Student: An arginine on a loop of the target, an arylsulfotransferase (ASST) from the PVC group, meets both backbone and side chains of our 76-residue minibinder.

The target, possibly a single domain, is: MQSNSSPRNLLARSFFCIFALTVTLTSHADAADGPIKHRLVLAEYGKGPNRLLELDSDGKQVWEYTPPSTTVIFEVQPDGNILFGYGGKPTGVREITPRGVQVFDYVSKSMQVFGCSRLPNGNTLVAEQGPCQAVEVNSKGEVVHVTPLHTNQTEYHLQVRNIHKLANGNILAAHEGEGAVREVDPDGNVLWEYTGVENVGDAQRLENGNTLISCGTQKRVIEVTPDKKIAWEFGAGDAPELNITWVSSIQQLKNGNLIVGNFLRGQESKGAHAFEVTRDKKVVWKWDDHSLIKSLTTVRVIEE

The starting binder is: MDEKAVEDFFDFLFDKFPRLKDSELGNFLYQFVKQLALDGKLTEEDIREFRERLARIGIDIDEETILRAFREEFRR

Modelled complex:
Amino acid sequence: MQSNSSPRNLLARSFFCIFALTVTLTSHADAADGPIKHRLVLAEYGKGPNRLLELDSDGKQVWEYTPPSTTVIFEVQPDGNILFGYGGKPTGVREITPRGVQVFDYVSKSMQVFGCSRLPNGNTLVAEQGPCQAVEVNSKGEVVHVTPLHTNQTEYHLQVRNIHKLANGNILAAHEGEGAVREVDPDGNVLWEYTGVENVGDAQRLENGNTLISCGTQKRVIEVTPDKKIAWEFGAGDAPELNITWVSSIQQLKNGNLIVGNFLRGQESKGAHAFEVTRDKKVVWKWDDHSLIKSLTTVRVIEE
Amino acid sequence: MDEKAVEDFFDFLFDKFPRLKDSELGNFLYQFVKQLALDGKLTEEDIREFRERLARIGIDIDEETILRAFREEFRR
């Protein structure tokens, strides 16, 4: 986003006689001084219908899409397309345009898929529950690599949620029911793990080497160092008014703030579906429209 | 199938098994059954799968009890 409605040129009002540059100050810092507004994409899930929605910056629905089965995790692509897992009957990964046109579909033979991501090489990483593995799929839908993932969970819904391929080629996986985050090499050897984070939905490696973790039932987001110390935490006790119930998604914005999805399971008329928090733990934005949706899992702000 | 019948069945199930009510799996199973029922695709085999998944997390409820609950709802 280029908020370039520049505070045009108070300096041009100086008494200097030099016109090397015409500097016009119009409105100062208009986006920074006004209320924060976000375009959102979200996955409604829970007691309401399961659908993908986009909202404009005024909270008005722009489009919706009914996935072929349960969708809880998606990724907004640079071109605006939506890549999402669908788990149930059928199960797989699909990419759609914002108008709902299918441009990619991989039908998985596994029991269930939620986690997925598009890779820089154009392939798609898929978290397959049942066999508990990460598969890489090319643009033709062919599996080109399989990385086994470790699990202590026989119920496949509890095995793995989101996964990401790291710059070093390893896979970072969130093991929901086990409450573990693991980095594995392409052969599935565990290189790093963090445990005790009950019902983890997502984990993201940050550029500083720390790992950001959504701790669902623990009602918090944590950031942990490579040596497994908690460097930062935000949870229900920090902002009781949000009614943090199950932390379902995290997005770090370019400015360093976090957008947090709050799955209001069993709390479907109280609190915020999503919020933005600064690293100083100040809540600077929230979205709580209970007339539009009952609850969500993944929410993403579209940064311009 | 009537959306209320699904709601009533899961209200009963969650009252009997509070850990399921408090779990993400419980919510997913509700969504799974609800979607199949509303689409007219719910089968006895789906009910067997549902029971097997509950058993994997230590919830033991026999298949016939589940099937009977759905058959009773269809008569209303």
């Amino acid at each position: 986003m280029q908020s370039n409605s520049s505070p045009r040129n108070l300096l041009a009002r100086s008494f200097f006689c030099i016109f090397a540059l015409t500097v016009t100050l119009t409105s100062h810092a208009d986006a920074a001084d006004g209320p924060i507004k976000h375009r959102l994409v979200l996955a409604e899930y829970g007691k309401g219908p399961n659908r993908l929605l986009e909202l404009d910056s005024d909270g008005k629905q722009v489009w919706e899409y009914t996935p072929p089965s349960t969708t809880v995790i998606f990724e907004v692509q640079p071109d605006g397309n939506i890549l999402f897992g669908y788990g149930g009957k059928p199960t797989g990964v699909r990419e759609i345009t914002p108008r709902g046109v299918q441009v990619f579909d991989y039908v998985s033979k596994s029991m269930q898929v939620f986690g997925c991501s598009r890779l820089p090489n154009g392939n798609t990483l898929v978290a397959e529950q049942g066999p508990c593995q990460a598969v890489e799929v090319n643009s033709k839908g062919e599996v080109v690599h399989v990385t086994p993932l470790h699990t202590n969970q026989t119920e496949y819904h509890l095995q793995v949620r989101n996964i990401h391929k790291l710059a070093n080629g390893n896979i970072l996986a969130a093991h929901e029911g086990e409450g573990a985050v693991r980095e594995v090499d392409p052969d599935g050897n565990v290189l790093w793990e963090y445990t005790g984070v009950e019902n983890v939905g997502d984990a993201q490696r940050l550029e500083n080497g720390n790992t950001l973790i959504s701790c669902g039932t623990q009602k918090r987001v944590i950031e942990v160092t490579p040596d497994k110390k908690i460097a930062w935490e935000f949870g229900a006790g920090d902002a009781p008014e949000l009614n943090i119930t199950w932390v379902s998604s995290i997005q770090q914005l370019k400015n360093g703030n976090l957008i947090v999805g709050n799955f209001l399971r069993g709390q479907e008329s109280k609190g915020a579906h999503a919020f933005e928090v600064t690293r100083d733990k100040k809540v600077v934005w929230k979205w709580d429209d209970h007339s539009l949706i009952k609850s969500l899992t993944t929410v993403r702000v579209i940064e311009e | 199938m009537d959306e209320k019948a699904v709601e009533d069945f899961f209200d009963f199930l969650f009252d009997k098994f509070p850990r399921l009510k408090d779990s993400e799996l419980g919510n997913f199973l509700y969504q799974f059954v609800k979607q199949l029922a509303l689409d007219g695709k719910l089968t006895e085999e789906d009910i067997r799968e549902f029971r097997e998944r509950l058993a994997r997390i230590g919830i033991d409820i026999d298949e016939e009890t589940i099937l009977r609950a759905f058959r009773e709802e269809f008569r209303r």

Tutor: Every structure here is computed, and every verdict on binding is a prediction from a modelled interface, not a measurement.

Student: Binder Arg53, on helix 4, hydrogen-bonds to target Gln112 and Tyr156 and forms a salt bridge with Glu155. Suppose p.Arg53Met were present. Would this be a poorer binder?

Tutor: Yes, a poorer one is predicted. The candidate has no reliable placement, probably because methionine offers length without charge or hydrogen-bond donors.

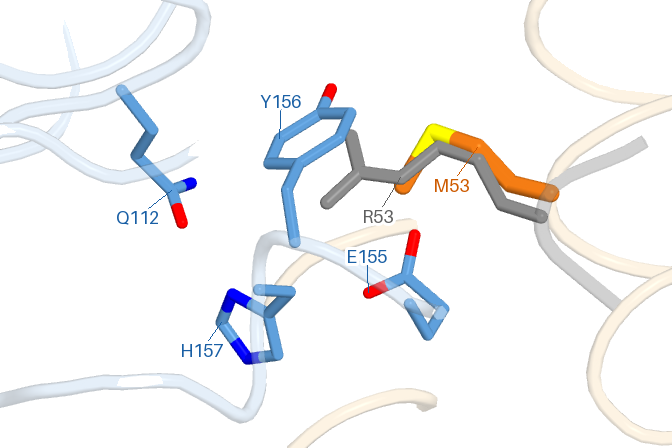
Binder p.Arg53Met, old side chain gray and new orange, with target Gln112, Glu155 and Tyr156 in blue. Here and below, any dashes link polar atoms that lie close in one sampled model; the text goes by what most predictions agree on, which may be fewer bonds.

Student: I'm worried p.Arg53Phe, replacing that same arginine, might wreck binding. Should I be?

Tutor: Yes, binding is predicted to worsen. Placement is again uncertain, and a ring presumably cannot replace those polar links.

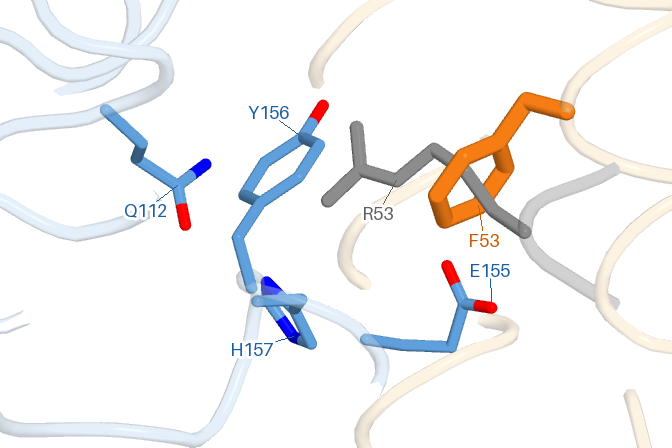
Binder p.Arg53Phe with target Gln112, Glu155 and Tyr156.

Student: Binder Asp22, on helix 2, hydrogen-bonds through its backbone to target Arg265. If p.Asp22Lys were the only difference, would binding remain the same?

Tutor: No, it is expected to decrease. No dependable arrangement emerges, but a positive charge near Arg265 may be unwelcome.

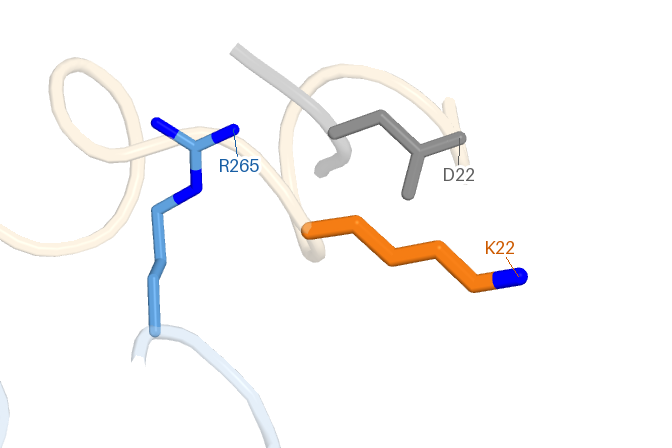
Binder p.Asp22Lys, overlaid on the earlier pose, with target Arg265.

Student: Binder Gln31, on helix 3, rests against target Tyr45 and Gly46, hydrogen-bonding to the latter's backbone. Could you tell me whether p.Gln31Asn improves affinity?

Tutor: No, predicted affinity is about steady. The shorter asparagine only grazes both residues, suggesting those contacts contribute little here. Gln31 stays.

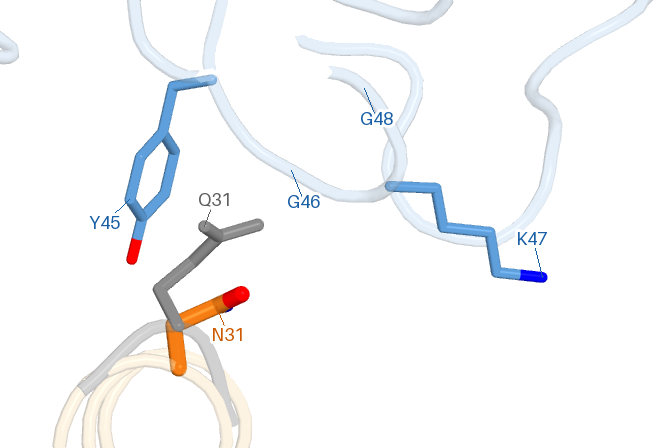
Binder p.Gln31Asn with target Tyr45 and Gly46.

Student: Binder Leu25, on helix 3, lies against target Glu155 and His157. Suppose we had p.Leu25Arg. Would binding be poorer?

Tutor: Yes, poorer in the prediction, with no settled binding geometry. Arginine may be too long and polar for the space leucine fills.

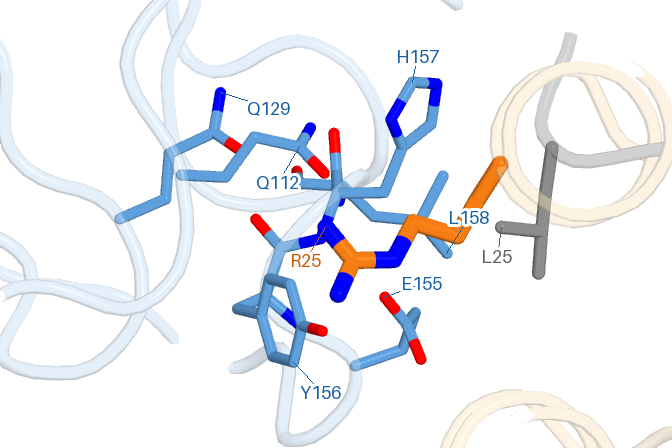
Binder p.Leu25Arg, overlaid on the earlier pose, with target Glu155 and His157.

Student: Binder Tyr30, on helix 3, has no consistent target contact. Should I worry about p.Tyr30Phe?

Tutor: No, it seems to leave predicted binding alone. Phenylalanine finds no lasting partner either, so the hydroxyl looks dispensable, although hydrogen bonds from binder Asn27 to target Tyr45 and binder Glu49 to target Tyr156 disappear. The starting sequence remains the working design.

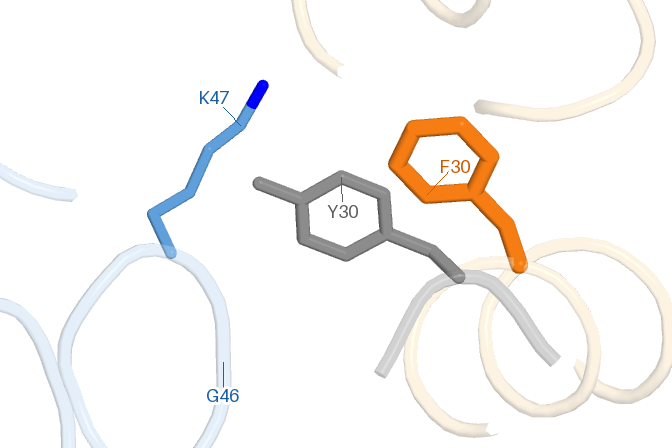
Binder p.Tyr30Phe with target Gly46 and Lys47.

Student: Binder Phe32, on helix 3, just brushes target Lys89. With p.Phe32Asn alone, would binding stay the same?

Tutor: No, it is predicted to increase greatly, and this becomes the working design. Asparagine only skims target Thr70, Gly88 and Lys89, which hardly explains the gain. Elsewhere, binder Glu24 switches its hydrogen bond from target Tyr45 to Trp246, and binder Phe28 reaches target Gly87. Binder Gln31 trades packing against target Gly46 for a hydrogen bond to Gly48's backbone, while binder Asn27 loses its bond to target Tyr45. Removing the ring may let the helix settle differently.

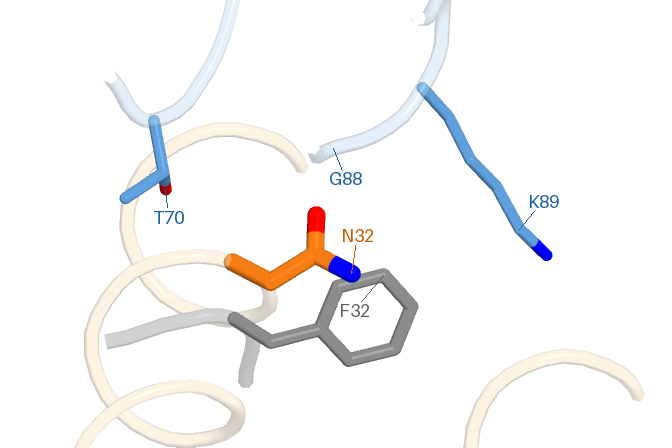
Binder p.Phe32Asn with target Thr70, Gly88 and Lys89.

Student: Binder Glu24, on helix 3, now leans on and hydrogen-bonds to target Trp246, near the similarly charged Glu176. Could you say whether p.Glu24Gln improves affinity?

Tutor: No, predicted affinity drops sharply. Glutamine touches target Trp246 and Phe263 but lacks the hydrogen bond. New contacts from binder Asn27 to target Phe263 and binder Gln31 to target Thr70 do not compensate. The negative charge seems useful despite Glu176.

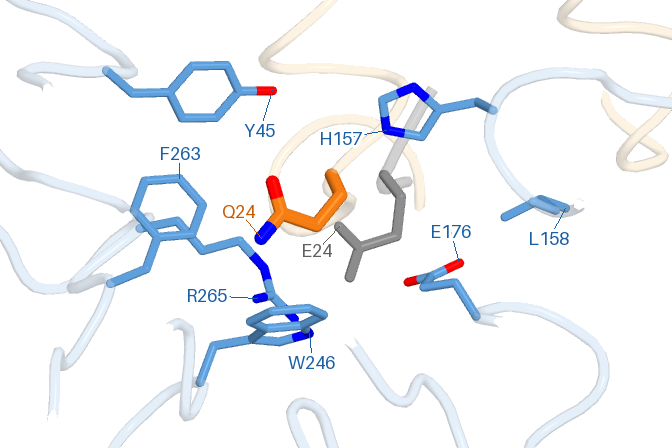
Binder p.Glu24Gln with target Glu176, Trp246 and Phe263.

Student: Binder Phe28, on helix 3, nestles among target Thr70, Gly87, Gln112, Phe114 and His157, its backbone hydrogen-bonding to Tyr45. Suppose p.Phe28Glu were present. Would this be a poorer binder?

Tutor: Yes, a far poorer one is predicted, with no trustworthy placement. Glutamate probably sacrifices the ring's broad packing while burying a charge.

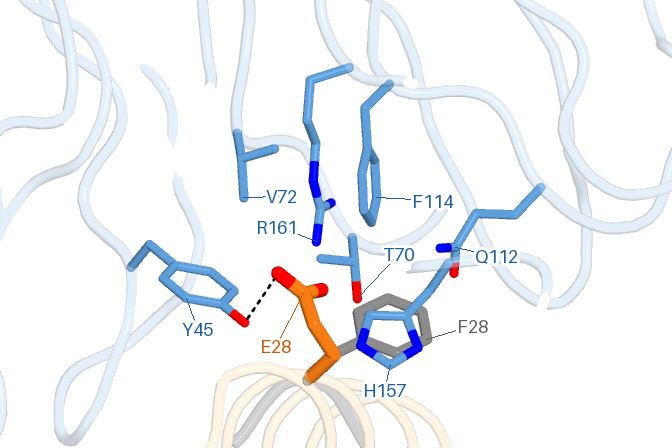
Binder p.Phe28Glu with target Thr70, Gln112, Phe114 and His157.

Student: Back at binder Glu24, beside target Trp246, I'm worried p.Glu24Ile might wreck binding. Should I be?

Tutor: Yes, binding is predicted to worsen greatly. Isoleucine contacts target Asn199 and Trp246, and binder Gln31 loses its bond to target Gly48. Hydrophobic contact apparently cannot replace the carboxylate.

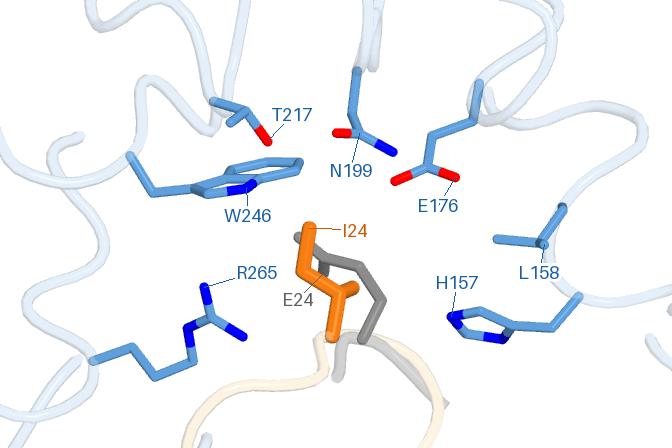
Binder p.Glu24Ile with target Asn199 and Trp246.

Student: If p.Glu24Arg, at that same position near target Glu176, were the only difference, would binding remain the same?

Tutor: No, a large decrease is predicted, and the binder's position becomes uncertain. All three replacements remove the negative charge, which may suit nearby target Arg161.

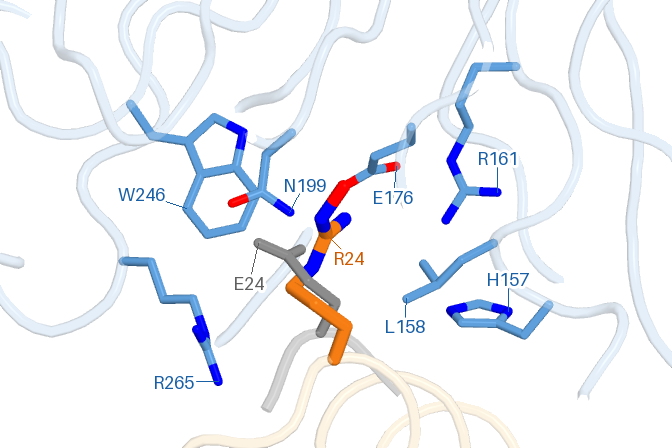
Binder p.Glu24Arg with target Arg161, Glu176 and Trp246.

Student: Binder Arg56, on helix 4, forms a salt bridge with target Glu155 and hydrogen-bonds to Tyr156. Would you tell me whether p.Arg56Leu improves affinity?

Tutor: No, computed affinity falls steeply. Leucine still touches Glu155 but loses both polar links, the likely cause. Binder Gln31 also loses its bond to target Gly48.

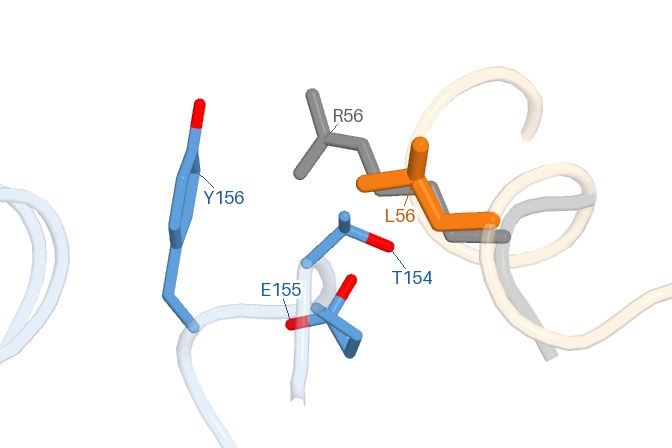
Binder p.Arg56Leu with target Glu155 and Tyr156.

Student: Binder Ile57, on helix 4, sits against target Glu155. Suppose p.Ile57Asp were present. Would binding be poorer?

Tutor: Yes, far poorer in the prediction. Aspartate scarcely reaches target Leu158. Binder Phe28, Gln31 and Arg53 lose hydrogen bonds, although binder Lys34 gains bonds to the backbone of target Gly46 and Gly48. Repulsion from Glu155 may shift the interface.

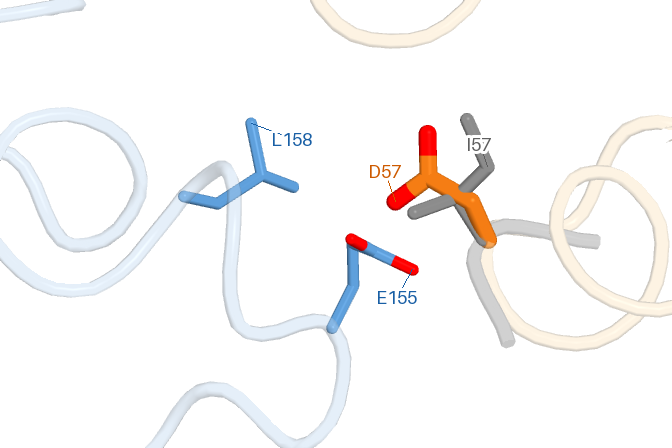
Binder p.Ile57Asp with target Glu155 and Leu158.

Student: Binder Arg53 currently pairs with target Glu155 and hydrogen-bonds to Gln112. Should I worry about p.Arg53Tyr?

Tutor: Yes, predicted binding is much worse, with no clear bound arrangement. Like methionine and phenylalanine, tyrosine lacks the positive charge that Glu155 seems to favor.

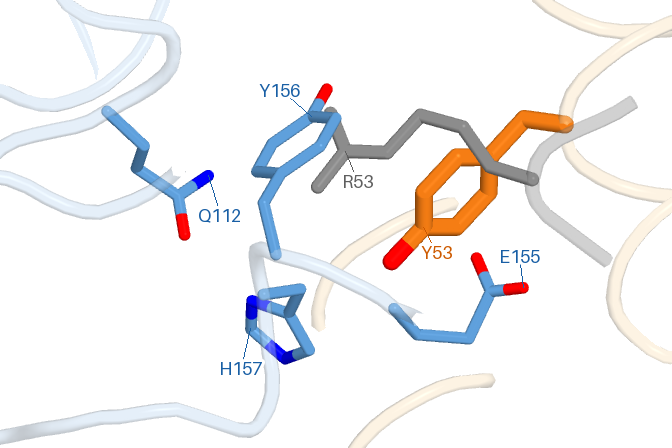
Binder p.Arg53Tyr with target Gln112 and Glu155.

Student: Binder Asn27, on helix 3, rests against target Arg265. If p.Asn27Asp were the only difference from the working design, would binding remain the same?

Tutor: No, it is predicted to increase, and the substitution is kept. The similarly sized aspartate touches target Tyr45 and forms a salt bridge with Arg265, plausibly explaining the gain. The backbones of binder Lys21 and Ser23 also bond to Arg265, while binder Glu24 trades its hydrogen bond to target Trp246 for one to Tyr45.

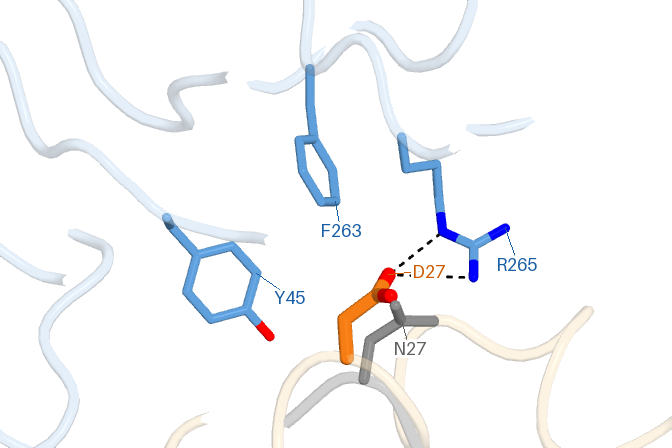
Binder p.Asn27Asp with target Tyr45 and Arg265.

Student: Which candidate is best overall?

Tutor: The one carrying p.Phe32Asn and p.Asn27Asp, with a confidently modelled interface and far better predicted binding than the start.

Its sequence is: MDEKAVEDFFDFLFDKFPRLKDSELGDFLYQNVKQLALDGKLTEEDIREFRERLARIGIDIDEETILRAFREEFRR

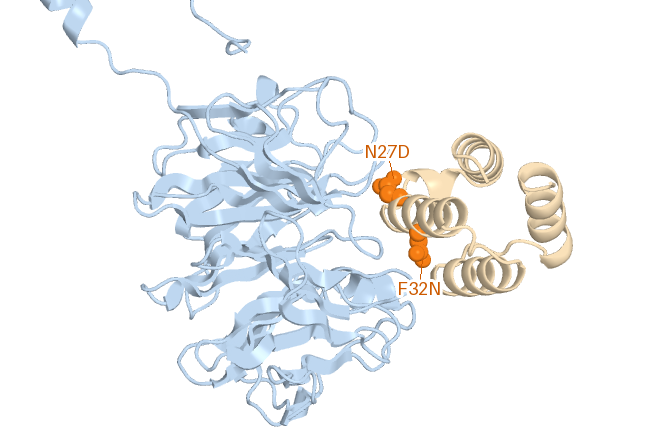
The final complex, target pale blue and binder pale orange, with the side chains from p.Asn27Asp and p.Phe32Asn as orange spheres.

Student: What does this target want from a binder?

Tutor: On binder helix 3, the predictions favor aromatic Phe28 and hydrophobic Leu25 for packing, with two acids alongside. Binder Asp27 pairs with target Arg265, while binder Glu24, in the final model, pairs with target Arg161 and hydrogen-bonds to Tyr45 and His157. Small, polar asparagine is preferred to phenylalanine at binder position 32.

On helix 4, they favor positive Arg53 and Arg56 and hydrophobic Ile57 around target Glu155. Binder Asp46 and Glu49 pair with target Lys89, though their importance is untested.

Binder positions 30 and 31 appear to tolerate conservative substitutions. The predictions argue against removing the charges at binder positions 24, 53 and 56, reversing the charge at 22, or introducing charge at the packing positions 25, 28 and 57.